# Tuning a minibinder against dynactin subunit 1

Target sequence, from dynactin subunit 1: MSLQLGSRVEVTGKNVLGTVAYLGNTSFAVGKWVGIILDEPKGKNNGLVNGKQYFECDENCGLFVKQNQLTLIDESGNRIDLSSLETSTPASKLVTPKAGSRLSR

Starting minibinder, 91 residues: SQRYALVAKLRERLKGLAPQKVVDAAIQEALDEVMAKHGVYLGYQHVYDIADKMVEKFRARGVNVTFHYLAIAGAVYDALEEAIEEERARQ

Structure prediction before any mutation:
């Protein structure tokens, strides 16, 4: 089992669950990053960072982390430490449904 | 110590972000406060604790690091990874 778009994860030490919405390199820092849409507004962004749209969610529900900061949650609710796994899935389309959006168009 | 290793690595990775005296103070004060709360050995779960505190220390000195927040978090992660790996190699 590997990390991919739509994977359910827990952010280590934050006691919060989320869904993977981005996997890949970014313009803000070197290396491979994981973009997460959190179930609660305990994040740092809405998927738009420094002018680039990586994914889309409600404000403060987005968070970027490295793989070692995550625990994968499988279908049975088992936690799998990602430090022993390799992520091979490239990012795909980044559009996600918005909930509670204030869009006026 | 982990603290000494982290200070050295963060100083190098954040070189040029602000005047060196400001960078050094932000690093040392952030690590002191995070370690006072979480202990003298930090893990990957503390990356954002350190990054948030460093941003506070930069802002307290008039340095706006809004555009650099994730770069700071990345530098913290890389410094922790290196320090942990170096400590294991010394055993």
């Amino acid at each position: 089992m590997s990390l991919q778009l739509g994977s359910r994860v827990e952010v280590t030490g934050k006691n919060v669950l989320g869904t993977v919405a981005y996997l890949g390199n970014t313009s803000f820092a070197v290396g491979k990053w994981v973009g997460i849409i959190l179930d609660e507004p305990k994040g740092k962004n809405n998927g738009l960072v420094n002018g680039k749209q990586y994914f889309e969610c409600d404000e403060n529900c987005g968070l970027f982390v490295k793989q070692n900061q995550l625990t994968l949650i499988d279908e049975s609710g088992n936690r799998i430490d990602l430090s022993s796994l390799e992520t091979s899935t490239p990012a795909s389309k980044l559009v996600t449904p918005k909930a509670g959006s204030r869009l006026s168009r | 110590s982990q603290r000494y290793a982290l200070v050295a690595k963060l100083r190098e990775r954040l070189k040029g972000l602000a005047p060196q005296k400001v960078v050094d103070a932000a690093i040392q004060e952030a690590l002191d406060e995070v370690m006072a709360k979480h202990g003298v050995y930090l893990g990957y779960q503390h990356v954002y604790d350190i990054a948030d505190k460093m941003v506070e220390k930069f802002r307290a000195r008039g340095v706006n690091v809004t555009f650099h927040y994730l770069a700071i978090a990345g530098a913290v992660y890389d410094a922790l990874e290196e320090a942990i790996e170096e400590e294991r190699a010394r055993q």

The site on the target combined a hydrophobic patch (F28, V49 and F64) with lysines such as K44 and K66 and the polar residues T12, N50, N68 and Q69. The binder met it with helices 3 and 4 and the loop between them. All structures and binding effects here were computed rather than measured, and may be mistaken.

Each round changed binder residues in the best design so far and was judged against that design. Only improvements were carried forward.

## Round 1: D52Q

Binder D52, on helix 3, formed a salt bridge with target K44. Replacing it with glutamine was predicted to weaken binding greatly. The variant could not be placed reliably, probably because a neutral amide lacked the acid's attraction to lysine.

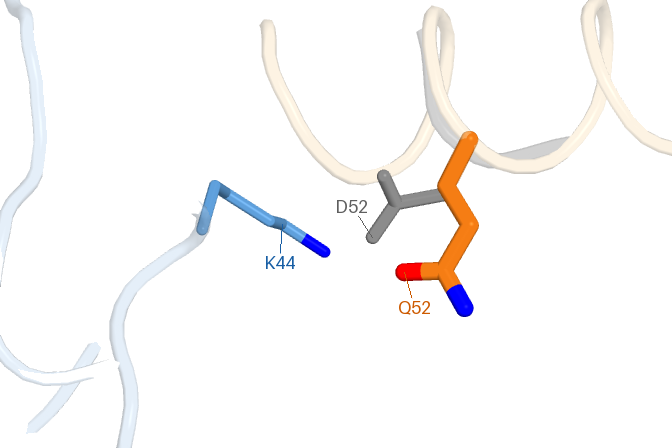
D52Q overlaid on the earlier pose near target K44, with the old side chain gray, the new one orange and the target's residues blue. These views use one predicted model apiece and draw its polar contacts as dashes; the text follows the consensus of the predictions, so the two can differ.

## Round 2: D52N

Asparagine offered target K44 a partner closer in size to aspartate. It too was far inferior by the score, with no dependable pose. Together, the two amides suggested that charge mattered more than length here.

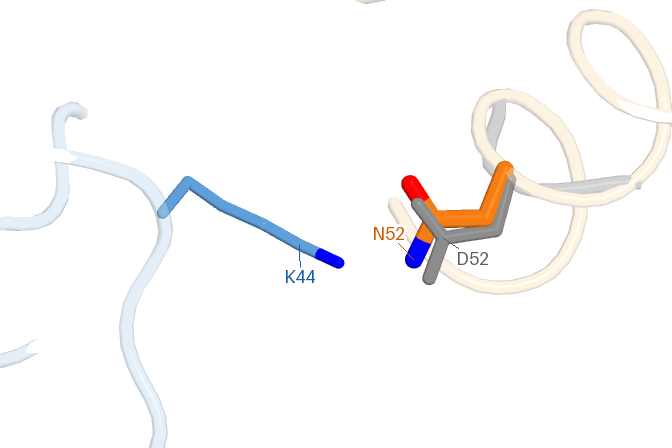
D52N overlaid on the earlier pose beside target K44.

## Round 3: Y44L/Y48S/L70I

Binder Y44 rested on target N68, and binder L70 on the hydrophobic patch. Binder Y48 lay against target K44 and L63 and hydrogen-bonded to the F64 backbone. The combination was predicted to diminish binding sharply. No clear arrangement emerged, perhaps because two large rings were lost at once.

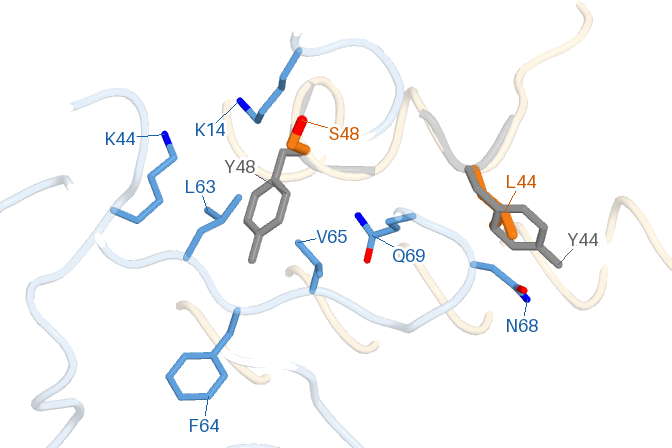
Y48S and Y44L on the earlier pose, near target K44, L63, F64 and N68.

## Round 4: E81P

Binder E81, on helix 4, only grazed target N68. Proline there was predicted to strengthen binding and was kept.

P81 made no lasting contact itself. However, binder Y77 traded its packing and hydrogen bond with target N68 for packing on target W33 and V65 and a hydrogen bond to Q69, while binder V47 lost touch with target Q69. Proline tends to distort helices, so it may have repositioned Y77, one turn away.

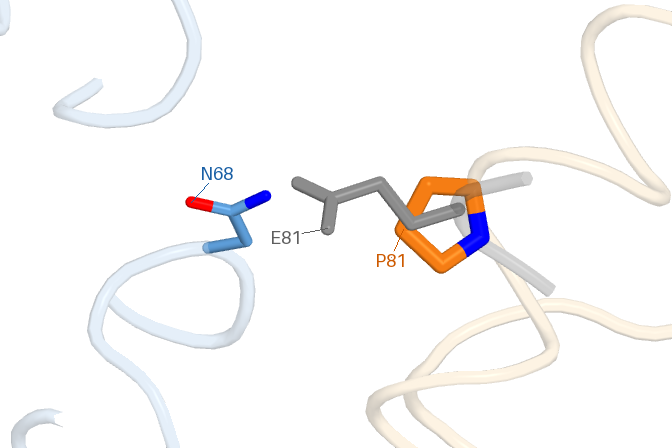
E81P beside target N68.

## Round 5: Y48D/L70D/Y77E

Acids replaced binder Y48 (against target K44, L63 and F64), binder L70 (on the hydrophobic patch) and binder Y77 (against target W33, V65, K66 and Q69). By the score, the result was far inferior. Its placement was uncertain, plausibly reflecting the cost of burying charges where bulky, uncharged side chains had been.

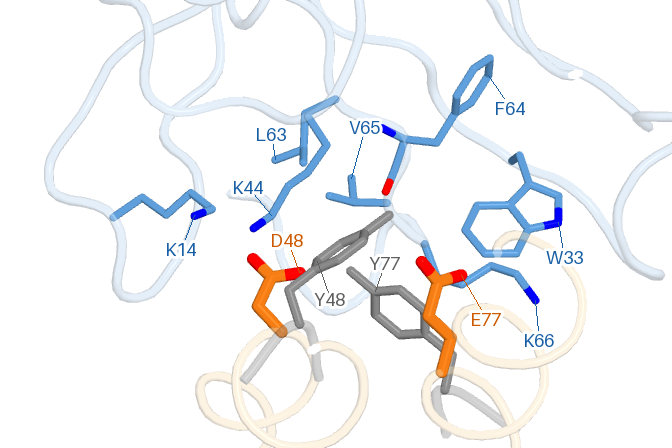
Y77E and Y48D on the earlier pose, with target W33, K44, F64 and K66.

## Round 6: Y48D

This round isolated the change to binder Y48, which touched target K44, L63 and the F64 backbone. Aspartate alone was predicted to weaken binding severely and left no credible pose. In this design, the short acid apparently could not make up for the tyrosine's contacts.

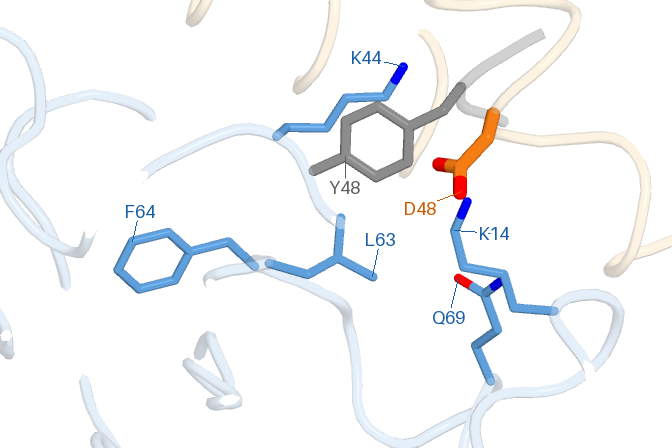
Y48D on the earlier pose, among target K14, K44, L63 and F64.

## Round 7: Y44F/Q45E/D78A

Binder Y44 now hydrogen-bonded to target N68 and Q69, binder Q45 leaned on target T12, and binder D78 formed a salt bridge with target K66. The variant proved far inferior by the score and had no well-defined position. Losing the hydroxyl, losing the salt bridge or adding charge near target T12 could each have contributed.

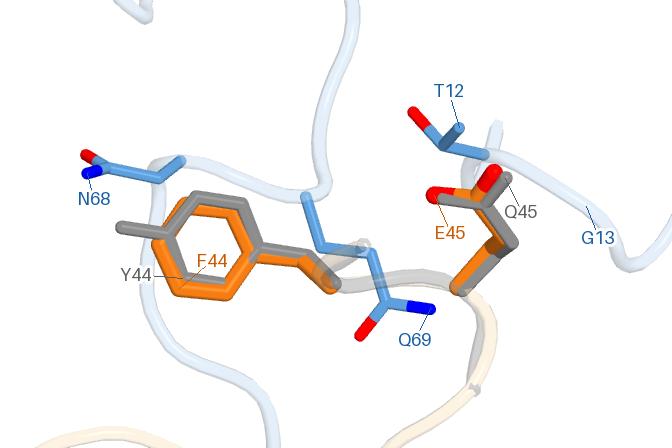
Y44F and Q45E on the earlier pose, with target T12, N68 and Q69.

## Round 8: Y48F/F67G/L70I

Binder F67, in the loop, packed against target N50 and made a backbone hydrogen bond to it. Binder Y48 bonded to target F64, and binder L70 covered the hydrophobic patch. Changing all three was predicted to diminish binding greatly, and the complex became uncertain. A missing hydroxyl, a floppier loop and altered branching were all possible causes.

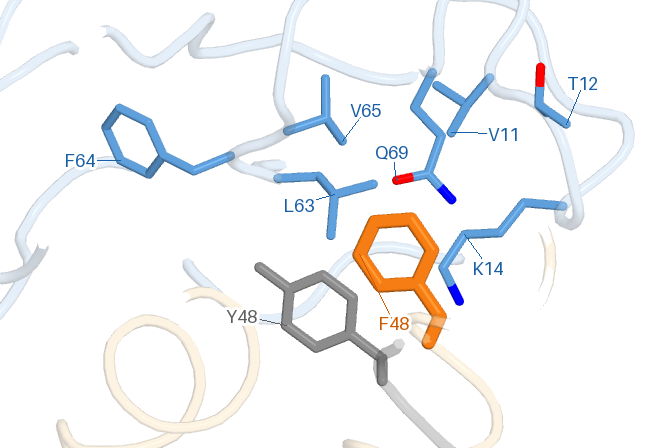
Y48F with target K14, L63, F64 and Q69.

## Round 9: L70V/A71S/Y77F

Next to binder L70 on the patch, binder A71 skimmed target F28 and A29, while binder Y77 hydrogen-bonded to target Q69. This set was far inferior by the score and gave no trustworthy pose. Valine may have been too short for the patch, and phenylalanine lacked tyrosine's hydroxyl.

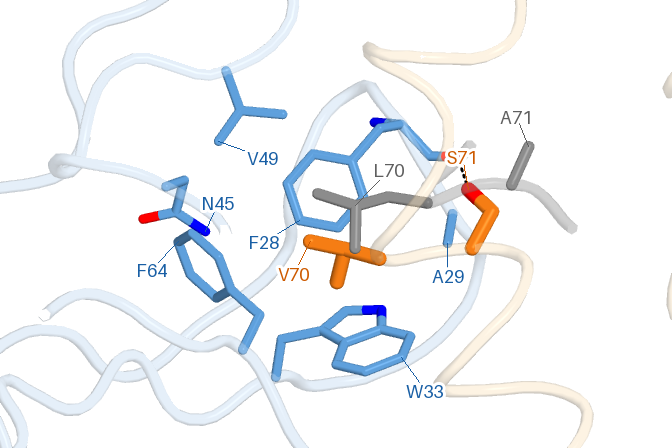
L70V and A71S near target F28, A29, V49 and F64.

## Round 10: Y48E

Glutamate, longer than aspartate, replaced the binder tyrosine that contacted target K44, L63 and F64. The change was predicted to weaken binding greatly. No reliable pose was found, suggesting that glutamate could not stand in for the ring in these surroundings.

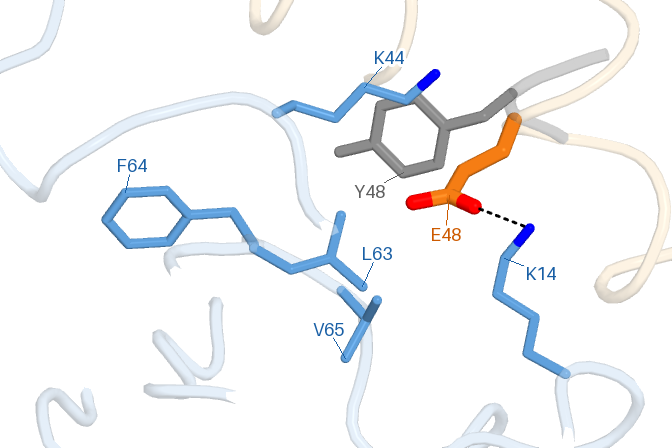
Y48E among target K14, K44, L63 and F64.

## Round 11: K57H/F67H/A71R

Binder K57 had no persistent contact, binder F67 lay on target N50, and binder A71 brushed target F28 and A29. Together the changes were predicted to boost binding, and all were carried forward.

H67 kept the backbone hydrogen bond to target N50 and replaced the packing with a further hydrogen bond. H57 and R71 gained no contacts. A polar ring plausibly suited the asparagine, although its effect was not isolated.

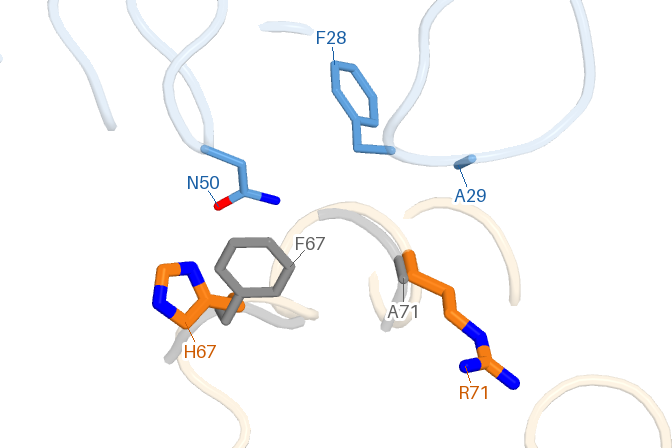
F67H and A71R with target F28, A29 and N50.

## Round 12: D52H/Y69H/L70R

Binder D52 and Y69 held target K44 through a salt bridge and packing, respectively, and binder L70 sat on the patch. Their replacement was far inferior by the score, with no convincing placement. Likely burdens were the lost acid and a charged arginine facing nonpolar side chains.

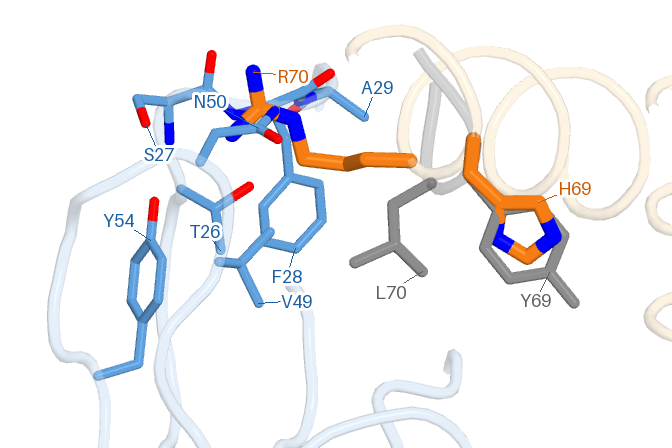
L70R and Y69H on the earlier pose, near target F28, V49 and N50.

## Round 13: Q45N/D52I/R71N

Binder Q45 touched target T12, binder D52 paired with target K44, and binder R71 lightly met target F28 and A29. These changes were predicted to diminish binding steeply. The pose was unresolved, as with every earlier loss of D52, so the missing salt bridge was again a suspect.

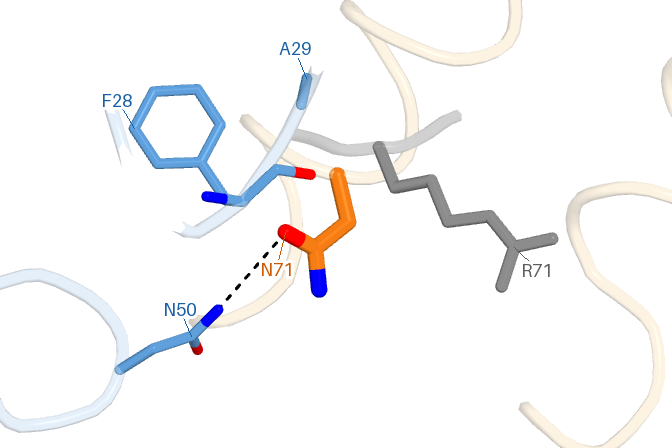
R71N near target F28, A29 and N50.

## Round 14: Q45T/Y48E/P81E

Binder Q45 still rested on target T12, and binder Y48 on target K44 and L63, with its bond to F64. Binder P81, free of stable contacts, reverted to glutamate. The variant was far superior by the score and became the best design so far.

T45 stayed on target T12 and added a backbone hydrogen bond to target K14. E48 hydrogen-bonded to target Q69, and E81 grazed target N68. Binder D49 gained a salt bridge with target K14, binder V47 returned to target Q69, binder Y44 exchanged target Q69 for S83, and binder Y77 left target W33.

Y48E had fared badly alone, so its effect appeared to depend on context. With these companions, or those from round 11, removing the ring may have let helix 3 settle toward target K14.

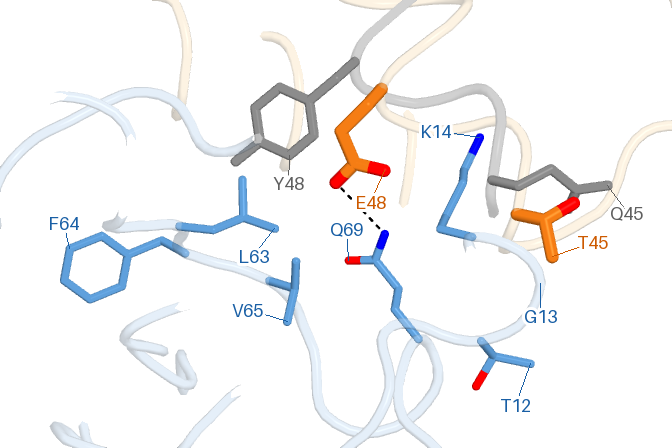
Y48E and Q45T with target T12, K14 and Q69.

## Round 15: T45K/L70D/Y77E

Binder T45 engaged target T12 and K14, binder L70 the patch, and binder Y77 target K66, N68 and Q69. Charging all three positions was predicted to weaken binding drastically. No secure pose remained. Lysine may have repelled target K14, while the acids probably spoiled the packing.

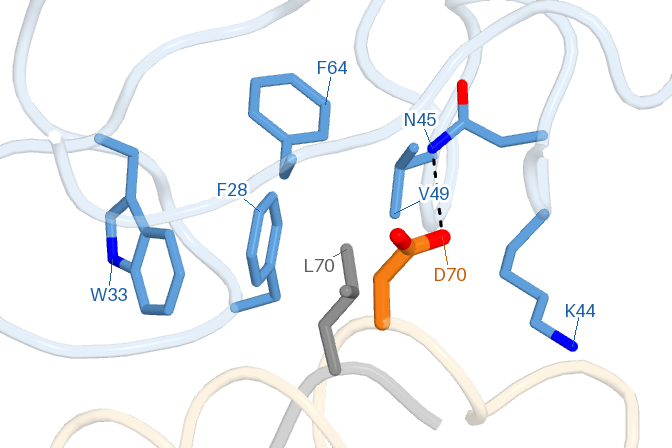
L70D facing target F28, V49 and F64.

## Round 16: D52Q/L70I/R88D

Binder D52 bridged to target K44 and binder L70 occupied the patch, whereas binder R88 had no regular partner on the target. The score rated this variant far inferior, and its position was doubtful. D52Q may have been enough to explain this, given round 1.

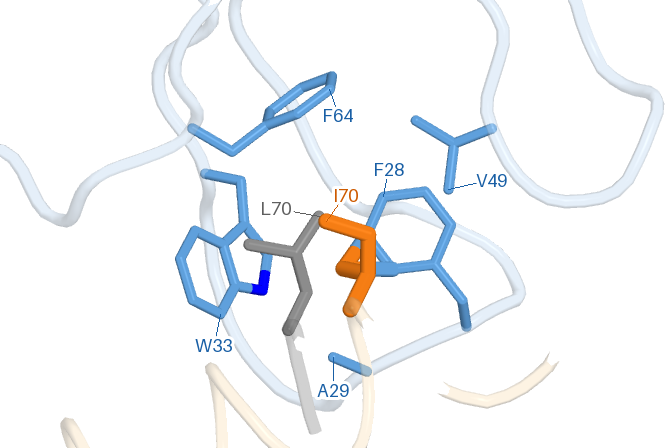
L70I beside target F28, V49 and F64.

## Round 17: D49Q

Binder D49 formed the salt bridge with target K14. Glutamine in its place was predicted to diminish binding greatly. Q49 held no stable contact, binder T45 lost its bond to target K14, and binder Y44 left target S83. The charge pair therefore seemed to support neighboring contacts along helix 3.

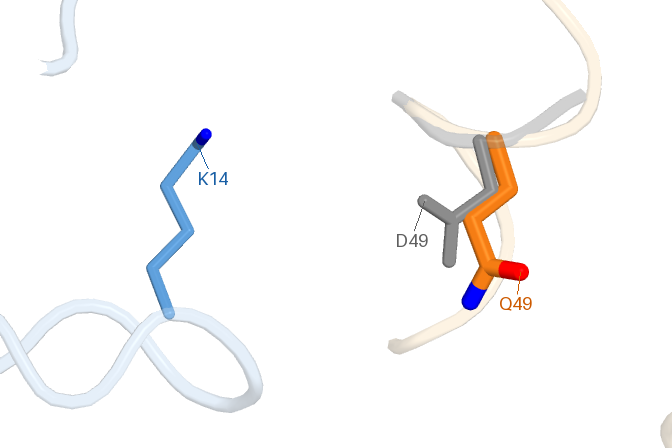
D49Q beside target K14.

## The resulting design and what the predictions favor

The best design overall came from round 14. It carried Q45T/Y48E/K57H/F67H/A71R, was far superior to the start by the score, and had a confidently predicted interface.

Final sequence: SQRYALVAKLRERLKGLAPQKVVDAAIQEALDEVMAKHGVYLGYTHVEDIADKMVEHFRARGVNVTHHYLRIAGAVYDALEEAIEEERARQ

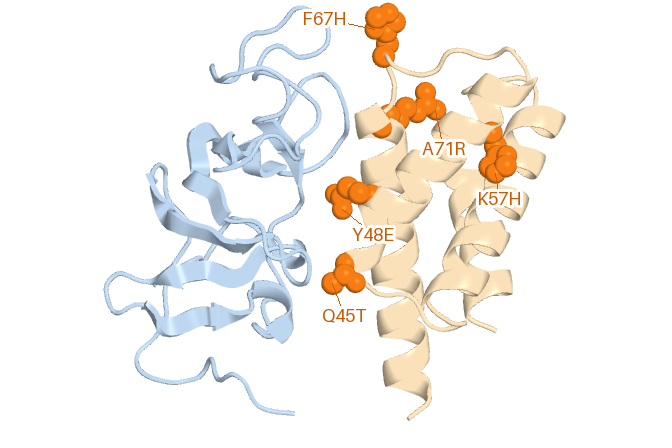
The final complex, with the target pale blue, the binder pale orange and the side chains that differ from the start as orange spheres.

The predictions most clearly favor aspartates at binder positions 49 and 52, paired with target K14 and K44. They also favor leucine at binder position 70 on target F28, V49 and F64, and tyrosines at binder positions 44, 69 and 77, although these were only changed in groups.

Polar side chains completed the preferred interface: binder T45 by target T12 and K14, binder H67 by target N50, and binder E48 by target Q69, the last favored only in combination. The predictions argue against neutralizing either aspartate, placing charge on the hydrophobic patch, or swapping binder Y48 for an acid without accompanying changes.